Mutating a minibinder against an FkbM family methyltransferase

The target is an FkbM family methyltransferase from Mycolicibacterium tokaiense.

Target sequence: MFVTVSQHIGDDVELKKAIRTAQTYAGPLVDVKAWGQRKLRQVRHAPSDSCYRAFEKLPISAGQQFLDIGANRGQTIDSLRLYHKSAAVVAFEPNPVLAARLSKRYENDPNVTIHAFGLGDENGFFELFVPYYRGFMFDGLASFDYDSAHGWLNARRIYGFDEKHLKIERQRCEIRRWDEVGTTVARRYG

Starting binder sequence: MKGKARVIKSKESILIIVYNENGLFPVPKHTKRSVQSEEELKAIARDVAKALGIDELEFSEEELED

Predicted complex (target, then binder):
Amino acid sequence: MFVTVSQHIGDDVELKKAIRTAQTYAGPLVDVKAWGQRKLRQVRHAPSDSCYRAFEKLPISAGQQFLDIGANRGQTIDSLRLYHKSAAVVAFEPNPVLAARLSKRYENDPNVTIHAFGLGDENGFFELFVPYYRGFMFDGLASFDYDSAHGWLNARRIYGFDEKHLKIERQRCEIRRWDEVGTTVARRYG
Amino acid sequence: MKGKARVIKSKESILIIVYNENGLFPVPKHTKRSVQSEEELKAIARDVAKALGIDELEFSEEELED
């Protein structure tokens, strides 16, 4: 019986608002949540996105590397590792906080390399604006444009929203040119 | 320089993987399956490939069974 689609849509919006709100009070526990989600993926043998099942049949040759551009919290690497336990991975993450966490997580995996820089049209250091609410990092809302980073979190998105708890931090992110990534990767071959 | 792009479609999402003899990389963002989203994702794949020195990109498509 399919009786009230509009009610389910409303419930979904309020559920997302509630989850988002709860995360801001558990800011120090974000690594525990990510750890738990990673363990669940391993137990279920299911990747973070259904399309990543294509990794199972991905023909990764011994001399090839998987390039993870914008590694974020490691979801793509973890999904690849469900099917390729030892494939060579080179990952790029411009957010220095996330890059440091990735480096620590994979420090004992000799086949994973984490680079703390992003790829773009020119070399340089750029400011990334990262919103925090009550200390919880909303890394997915980060932007090189302040107004874009600032404007998404409000009373429609967080119960009991108080702007005094919203902080926009500036992260100095290294960007290297796309055409230089071949030099970084090719050093392994010659 | 030549490269290949696999367009992998499932019931809910589209993933494009660009590769050549040196390595493989998924396009950084994939979207729900739609005509507008698929063409936008292909355009991103071409831009990424060009930036990596891949001048020709040969597309192929694959459907994943659910």

All structures and binding changes here come from a model's predictions for each variant, not from measurements.

What does P26S, in the binder's third strand, do to binding?

Prediction: Predicted affinity is higher, and this mutant becomes the baseline. Pro26 rested against target Phe66 and Leu67, whereas serine only grazes Leu67. The binder shifts, bringing its Phe25 against target Ile60. Proline lacks a backbone NH and fits strands poorly, so removing it may help the strand settle.

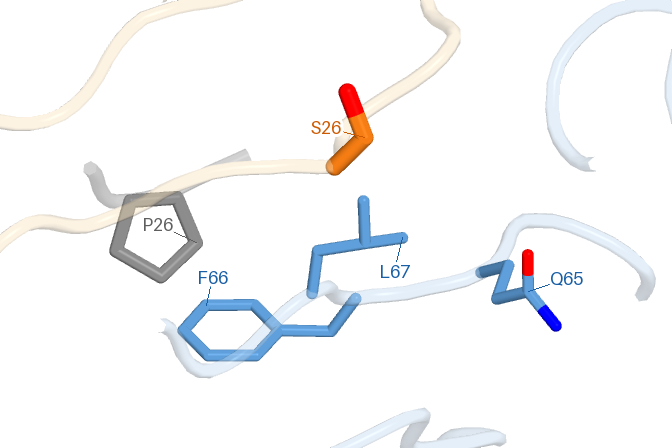
P26S beside target Gln65, Phe66 and Leu67, with the old binder laid onto the new pose, the old side chain gray, the new orange and target residues blue. Dashes in these pictures mark polar contacts in a single prediction; the discussion ignores those that don't recur across predictions.

What if S10G, in a loop, is paired with A51S, in the helix?

Prediction: Predicted affinity is about the same, so the baseline stays. Gly10 gives up a hydrogen bond to target Asp49 and packing against Cys51, while Ser51 only brushes target Trp178, where alanine sat snugly. A new backbone hydrogen bond from binder Lys11 to target Ser50 may partly compensate.

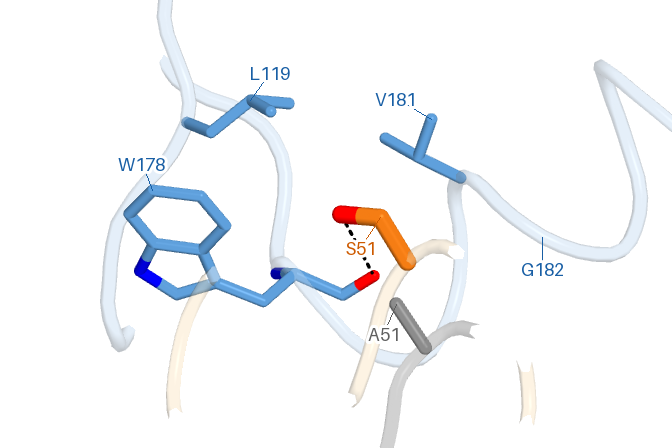
A51S near target Trp178, Val181 and Gly182.

Does reversing a charge near the binder's C-terminus with E65R matter?

Prediction: There is little change in predicted affinity, and the mutation is not kept. Both residues hydrogen-bond to target Arg53 through their backbone, which probably makes the side chain's charge unimportant.

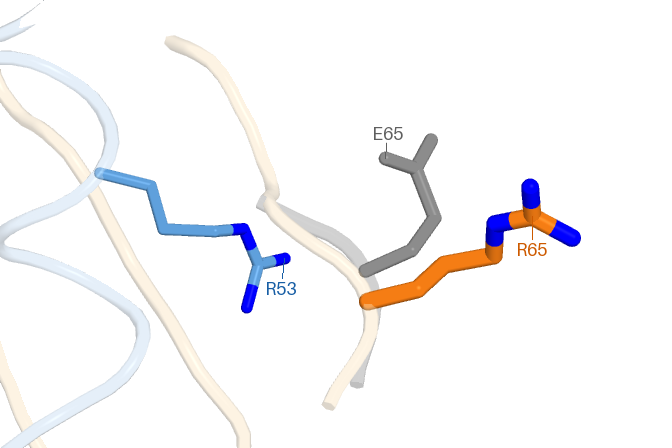
E65R beside target Arg53.

How does G23H/L24I, where a loop enters the third strand, fare?

Prediction: Predicted affinity is much higher, and both mutations join the baseline. Leu24 had little contact, but Ile24 nestles against target Leu58, Ile60 and Phe66 and pairs its backbone with Leu67. His23, like the glycine, only skims target Gln64. As the binder repositions, its Arg6 and Glu21 gain hydrogen bonds to target Ala54 and Gln64, respectively. Isoleucine's beta-branched shape favors strands and plausibly suits this hydrophobic patch, though the two mutations' effects cannot be separated.

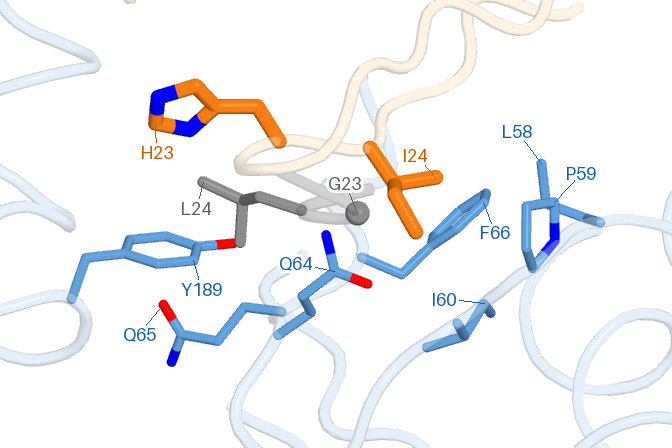
G23H/L24I with target Leu58, Ile60, Gln64 and Phe66, the old binder overlaid on the new pose.

What follows from I24K/R33K, which puts lysines in the third strand and a later loop?

Prediction: This mutant has much lower predicted affinity and is dropped. Lys24 loses isoleucine's hydrophobic packing and its backbone pairing with target Leu67, and the binder moves. Neither residue at binder position 33 holds a lasting contact, so a charge at the hydrophobic patch is the likelier cause.

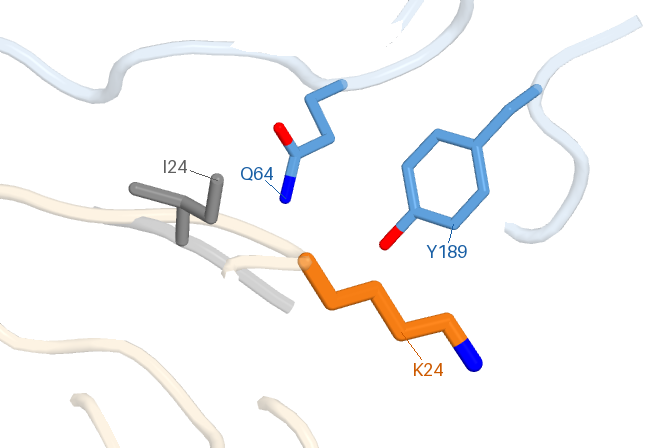
I24K near target Gln64 and Tyr189, with the poses overlaid.

What about Y19M/R33Q, in the second strand and that same loop?

Prediction: Predicted affinity is lower, and the baseline stands. Tyr19 covered target Leu58 and Pro59, while methionine reaches only Pro59. Gln33 finds target Phe138, but binder Arg6 loses its bond to target Ala54. The broad aromatic ring may cover this surface better than a flexible chain.

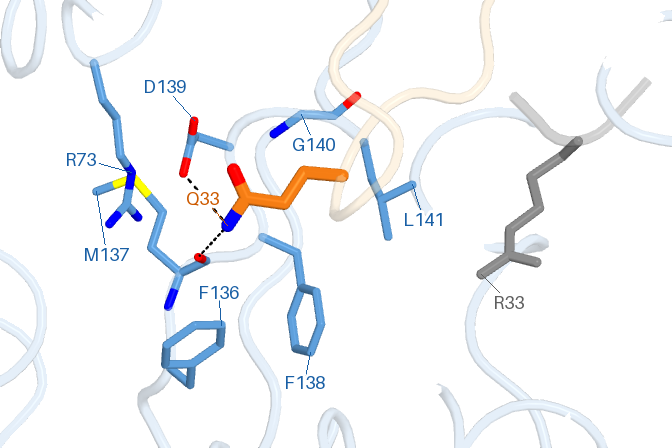
R33Q near target Met137, Phe138 and Asp139, with the poses overlaid.

How do the conservative loop and strand mutations E21Q/I24L compare with the baseline?

Prediction: They give much lower predicted affinity and are discarded. Gln21 keeps the backbone bond to target Gln64, and Leu24 still meets the hydrophobic patch, so local contacts do not explain the drop. Elsewhere, binder Ser26 loses its backbone pairing with target Ile69, and binder Tyr19 leaves target Pro59, suggesting a less well seated strand.

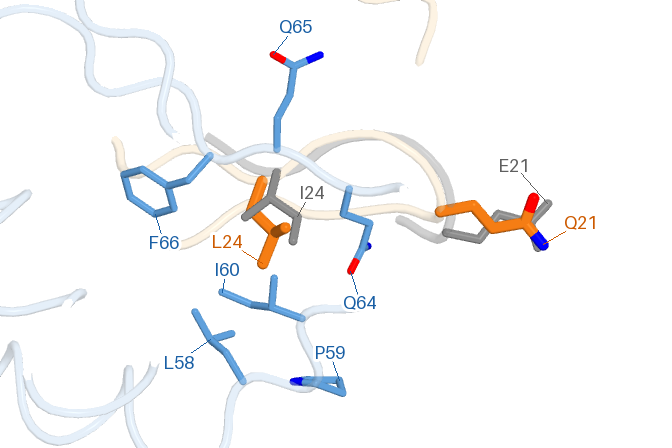
E21Q/I24L with target Leu58, Ile60, Gln64 and Phe66.

What happens with N20T/F25H, in the loop and strand on either side of Ile24?

Prediction: Predicted affinity is much lower, so neither is kept. Thr20 gains a backbone bond to target Gln64, and His25 lies against target Leu67 as phenylalanine did. However, the pairing of binder Ser26 with target Ile69 disappears, as does the contact of binder Leu52 with target Val181. Polar histidine may be a poorer partner for leucine, though either mutation could be responsible.

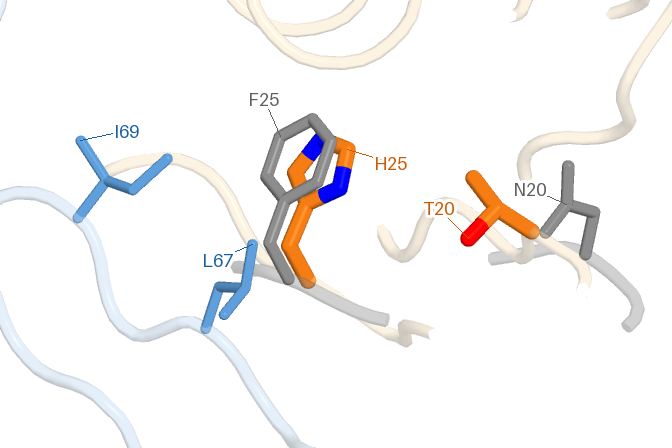
N20T/F25H with target Leu67 and Ile69.

Does S13L/I24V, which enlarges a loop residue and trims a strand residue, change the picture?

Prediction: Predicted affinity is essentially level, and the baseline remains. Leu13 trades a hydrogen bond to target Asp49 for packing against Asp49, Cys51 and Tyr52. Val24 loses target Ile60 but keeps Leu58, Phe66 and the backbone pairing, consistent with another beta-branched residue serving here.

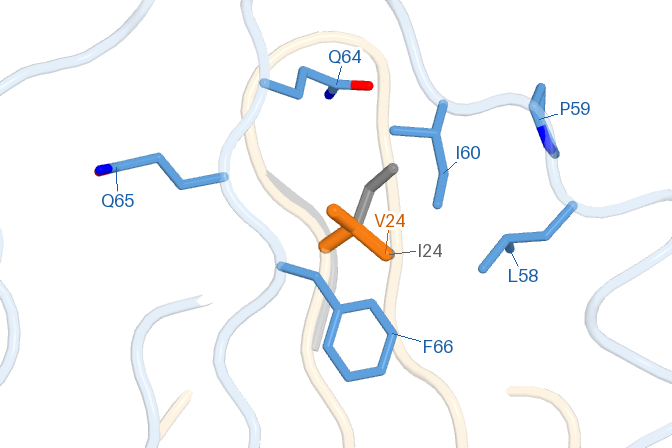
I24V beside target Leu58, Ile60 and Phe66.

Where does I17F/P28S, in the second and third strands, lead?

Prediction: It leads to much lower predicted affinity and is set aside. Phe17 meets target Ala54, Phe55 and Leu58, just as isoleucine did, while Ser28 loses proline's light contacts. The binder shifts, and its Ser10 and Ser13 lose their hydrogen bonds to target Asp49. The bulkier ring may push the surfaces apart, or proline's rigidity may be missed.

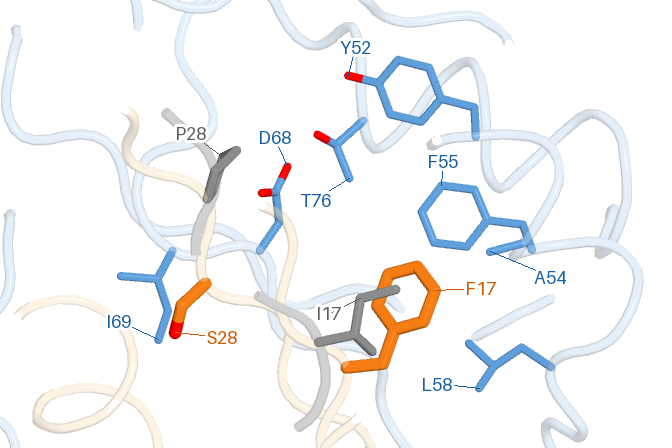
I17F/P28S with target Tyr52, Phe55, Leu58 and Ile69.

What does I24N do on its own in the third strand?

Prediction: Predicted affinity is lower, so isoleucine stays. Asparagine is similar in size but polar, and it loses both the packing against target Leu58, Ile60 and Phe66 and the backbone bond to Leu67. This single mutation supports the inference that binder position 24 needs a hydrophobic side chain.

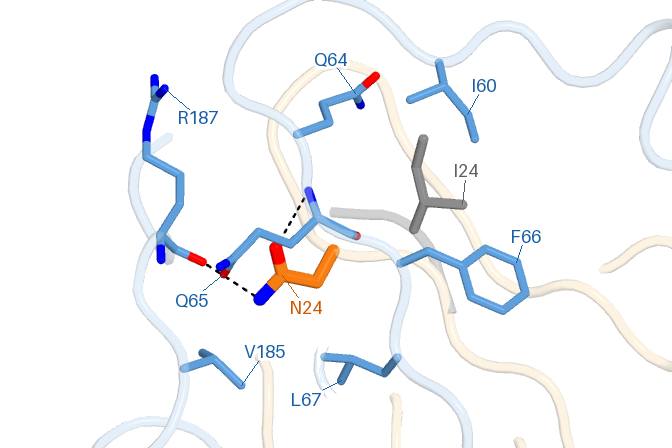
I24N near target Ile60, Gln64, Phe66 and Leu67.

How does the third strand respond to S26L/P28A?

Prediction: The result is much lower predicted affinity, and the baseline holds. Leu26 still touches target Phe66 but lacks serine's backbone bonds to Leu67 and Ile69. Ala28 makes no lasting contact, and the binder shifts. A large residue at position 26 may prevent close strand pairing, although losing Pro28 could also contribute.

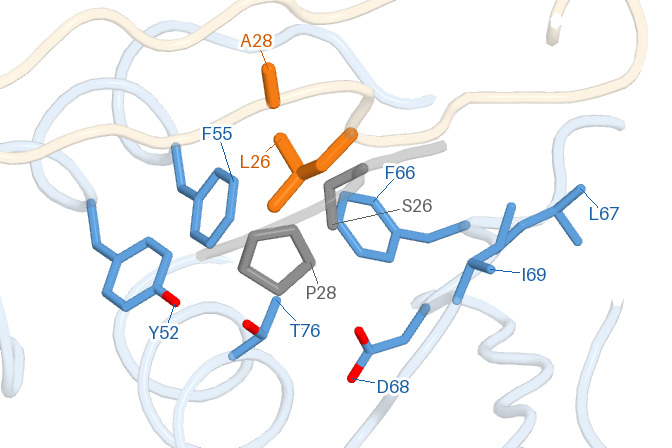
S26L/P28A with target Phe66, Leu67 and Ile69.

What comes of D47K/E65P, in the helix and the tail?

Prediction: Predicted affinity is higher, making this the new baseline. Asp47 sat near the like charge of target Asp121, whereas Lys47 forms a salt bridge with it and still lies against Trp178. Binder Val48 also gains packing against target Ile69 and Val181. Pro65 loses the backbone bond to target Arg53, so turning repulsion into attraction seems the likelier benefit, though D47K is not tested alone.

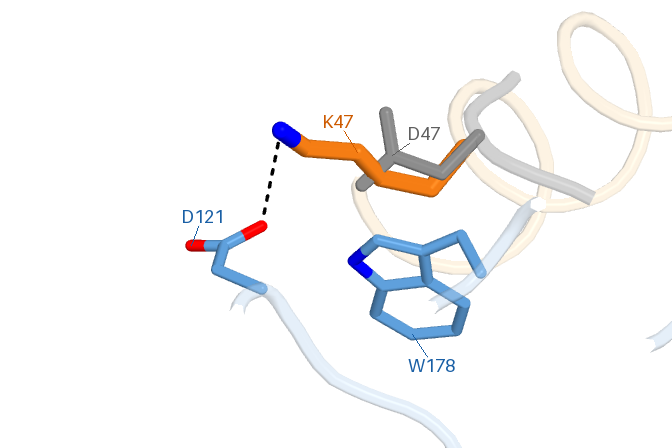
D47K beside target Asp121 and Trp178.

What is the effect of S10N/I24V, in a loop and the third strand?

Prediction: Predicted affinity hardly moves, and the mutant is not carried forward. Asn10 retains serine's contacts and adds a hydrogen bond to target Ser50. Val24 again loses target Ile60 while preserving the backbone pairing. Both may be tolerated, or their effects may cancel.

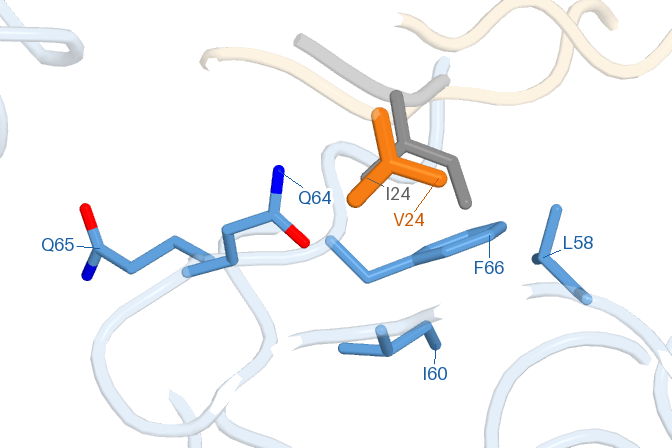
I24V with target Leu58, Ile60 and Phe66.

How does N22P, in the loop before the third strand, affect binding?

Prediction: Predicted affinity is lower, and asparagine is retained. Asn22 only brushed target Gln64, while Pro22 forms a backbone bond with Gln65. Yet binder Glu21 loses its bond to target Gln64, and binder Arg6 and Ile17 lose their hold on target Ala54. The stiffer loop may gain local contacts at the expense of others.

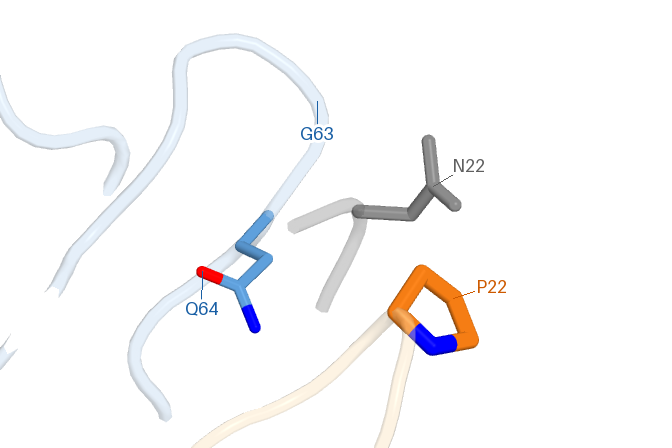
N22P near target Gly63 and Gln64.

What if R6T/A51T places threonines in the first strand and the helix?

Prediction: Much lower predicted affinity rules this mutant out. Thr6 no longer reaches the backbone of target Ala54, and Thr51 sits against target Asp179 instead of Trp178. Binder Ser26 also loses its pairing with target Ile69. Either the lost reach or a branched residue crowding the helix face could account for this.

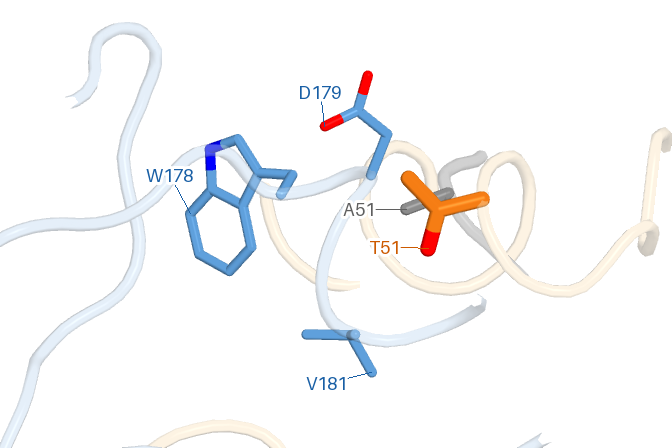
A51T beside target Trp178, Asp179 and Val181.

What does another helix lysine, from A51K, bring?

Prediction: Predicted affinity is lower, so alanine stays. Lys51 keeps contact with target Trp178 and adds a salt bridge to Asp121, but the binder shifts. Its Arg6, Ile8 and Ser10 lose contacts with target Ala54, Cys51 and Asp49, respectively. Alanine's small size probably lets the helix and strands fit at the same time.

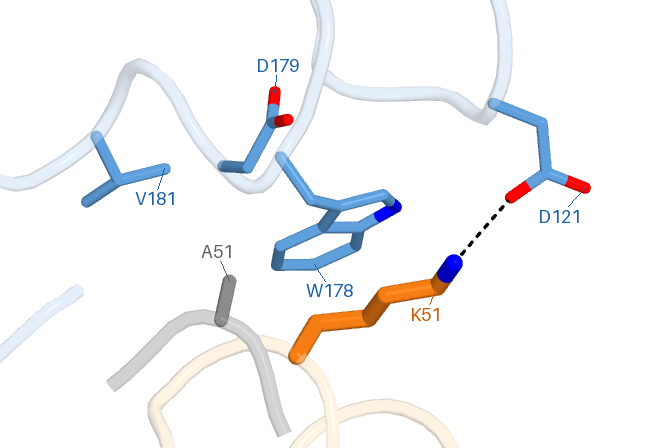
A51K with target Asp121, Trp178 and Asp179.

The best design overall carries G23H/L24I/P26S/D47K/E65P. Its predicted affinity is much higher than that of the starting binder, and its interface is modelled with confidence.

Final binder sequence: MKGKARVIKSKESILIIVYNENHIFSVPKHTKRSVQSEEELKAIARKVAKALGIDELEFSEEELPD

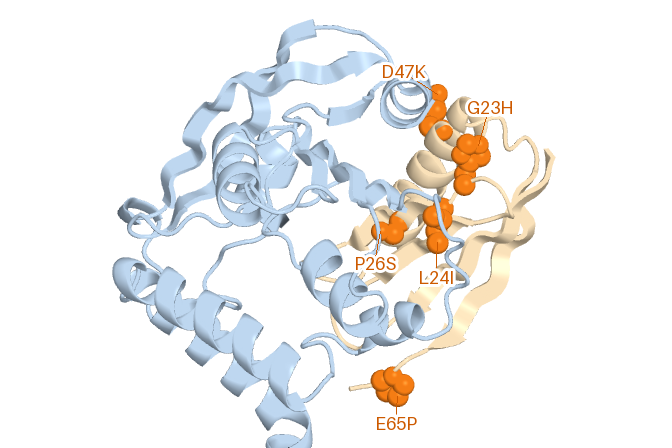
The final complex, with the target pale blue, the binder pale orange and side chains that differ from the start as orange spheres.

The predictions favor a binder whose third strand pairs its backbone with target Leu67 and Ile69. Binder position 24 does best with a hydrophobic, beta-branched residue, isoleucine or apparently valine, facing target Leu58 and Phe66. Serine is preferred to proline at position 26, and the neighboring Phe25 offers a nonpolar surface to target Leu67.

Around that strand, binder Leu15, Ile17 and Tyr19 cover the target's hydrophobic surface from Cys51 to Pro59. The long binder Arg6 reaches the backbone of target Ala54, while binder positions 10, 13 and 65 appear more forgiving. On the binder's helix, which lies against target Trp178, the predictions favor a small residue at position 51 and probably a positive charge at position 47, opposite target Asp121.

They disfavor polar or charged residues at binder position 24, proline at 22 and lysine at 51. Judging from paired mutations only, leucine at 24, extra bulk at 17 or 26, and replacing Arg6, Tyr19, Phe25 or Pro28 also look risky. A new hydrogen bond or salt bridge can still leave predicted affinity lower when it disturbs the fit elsewhere.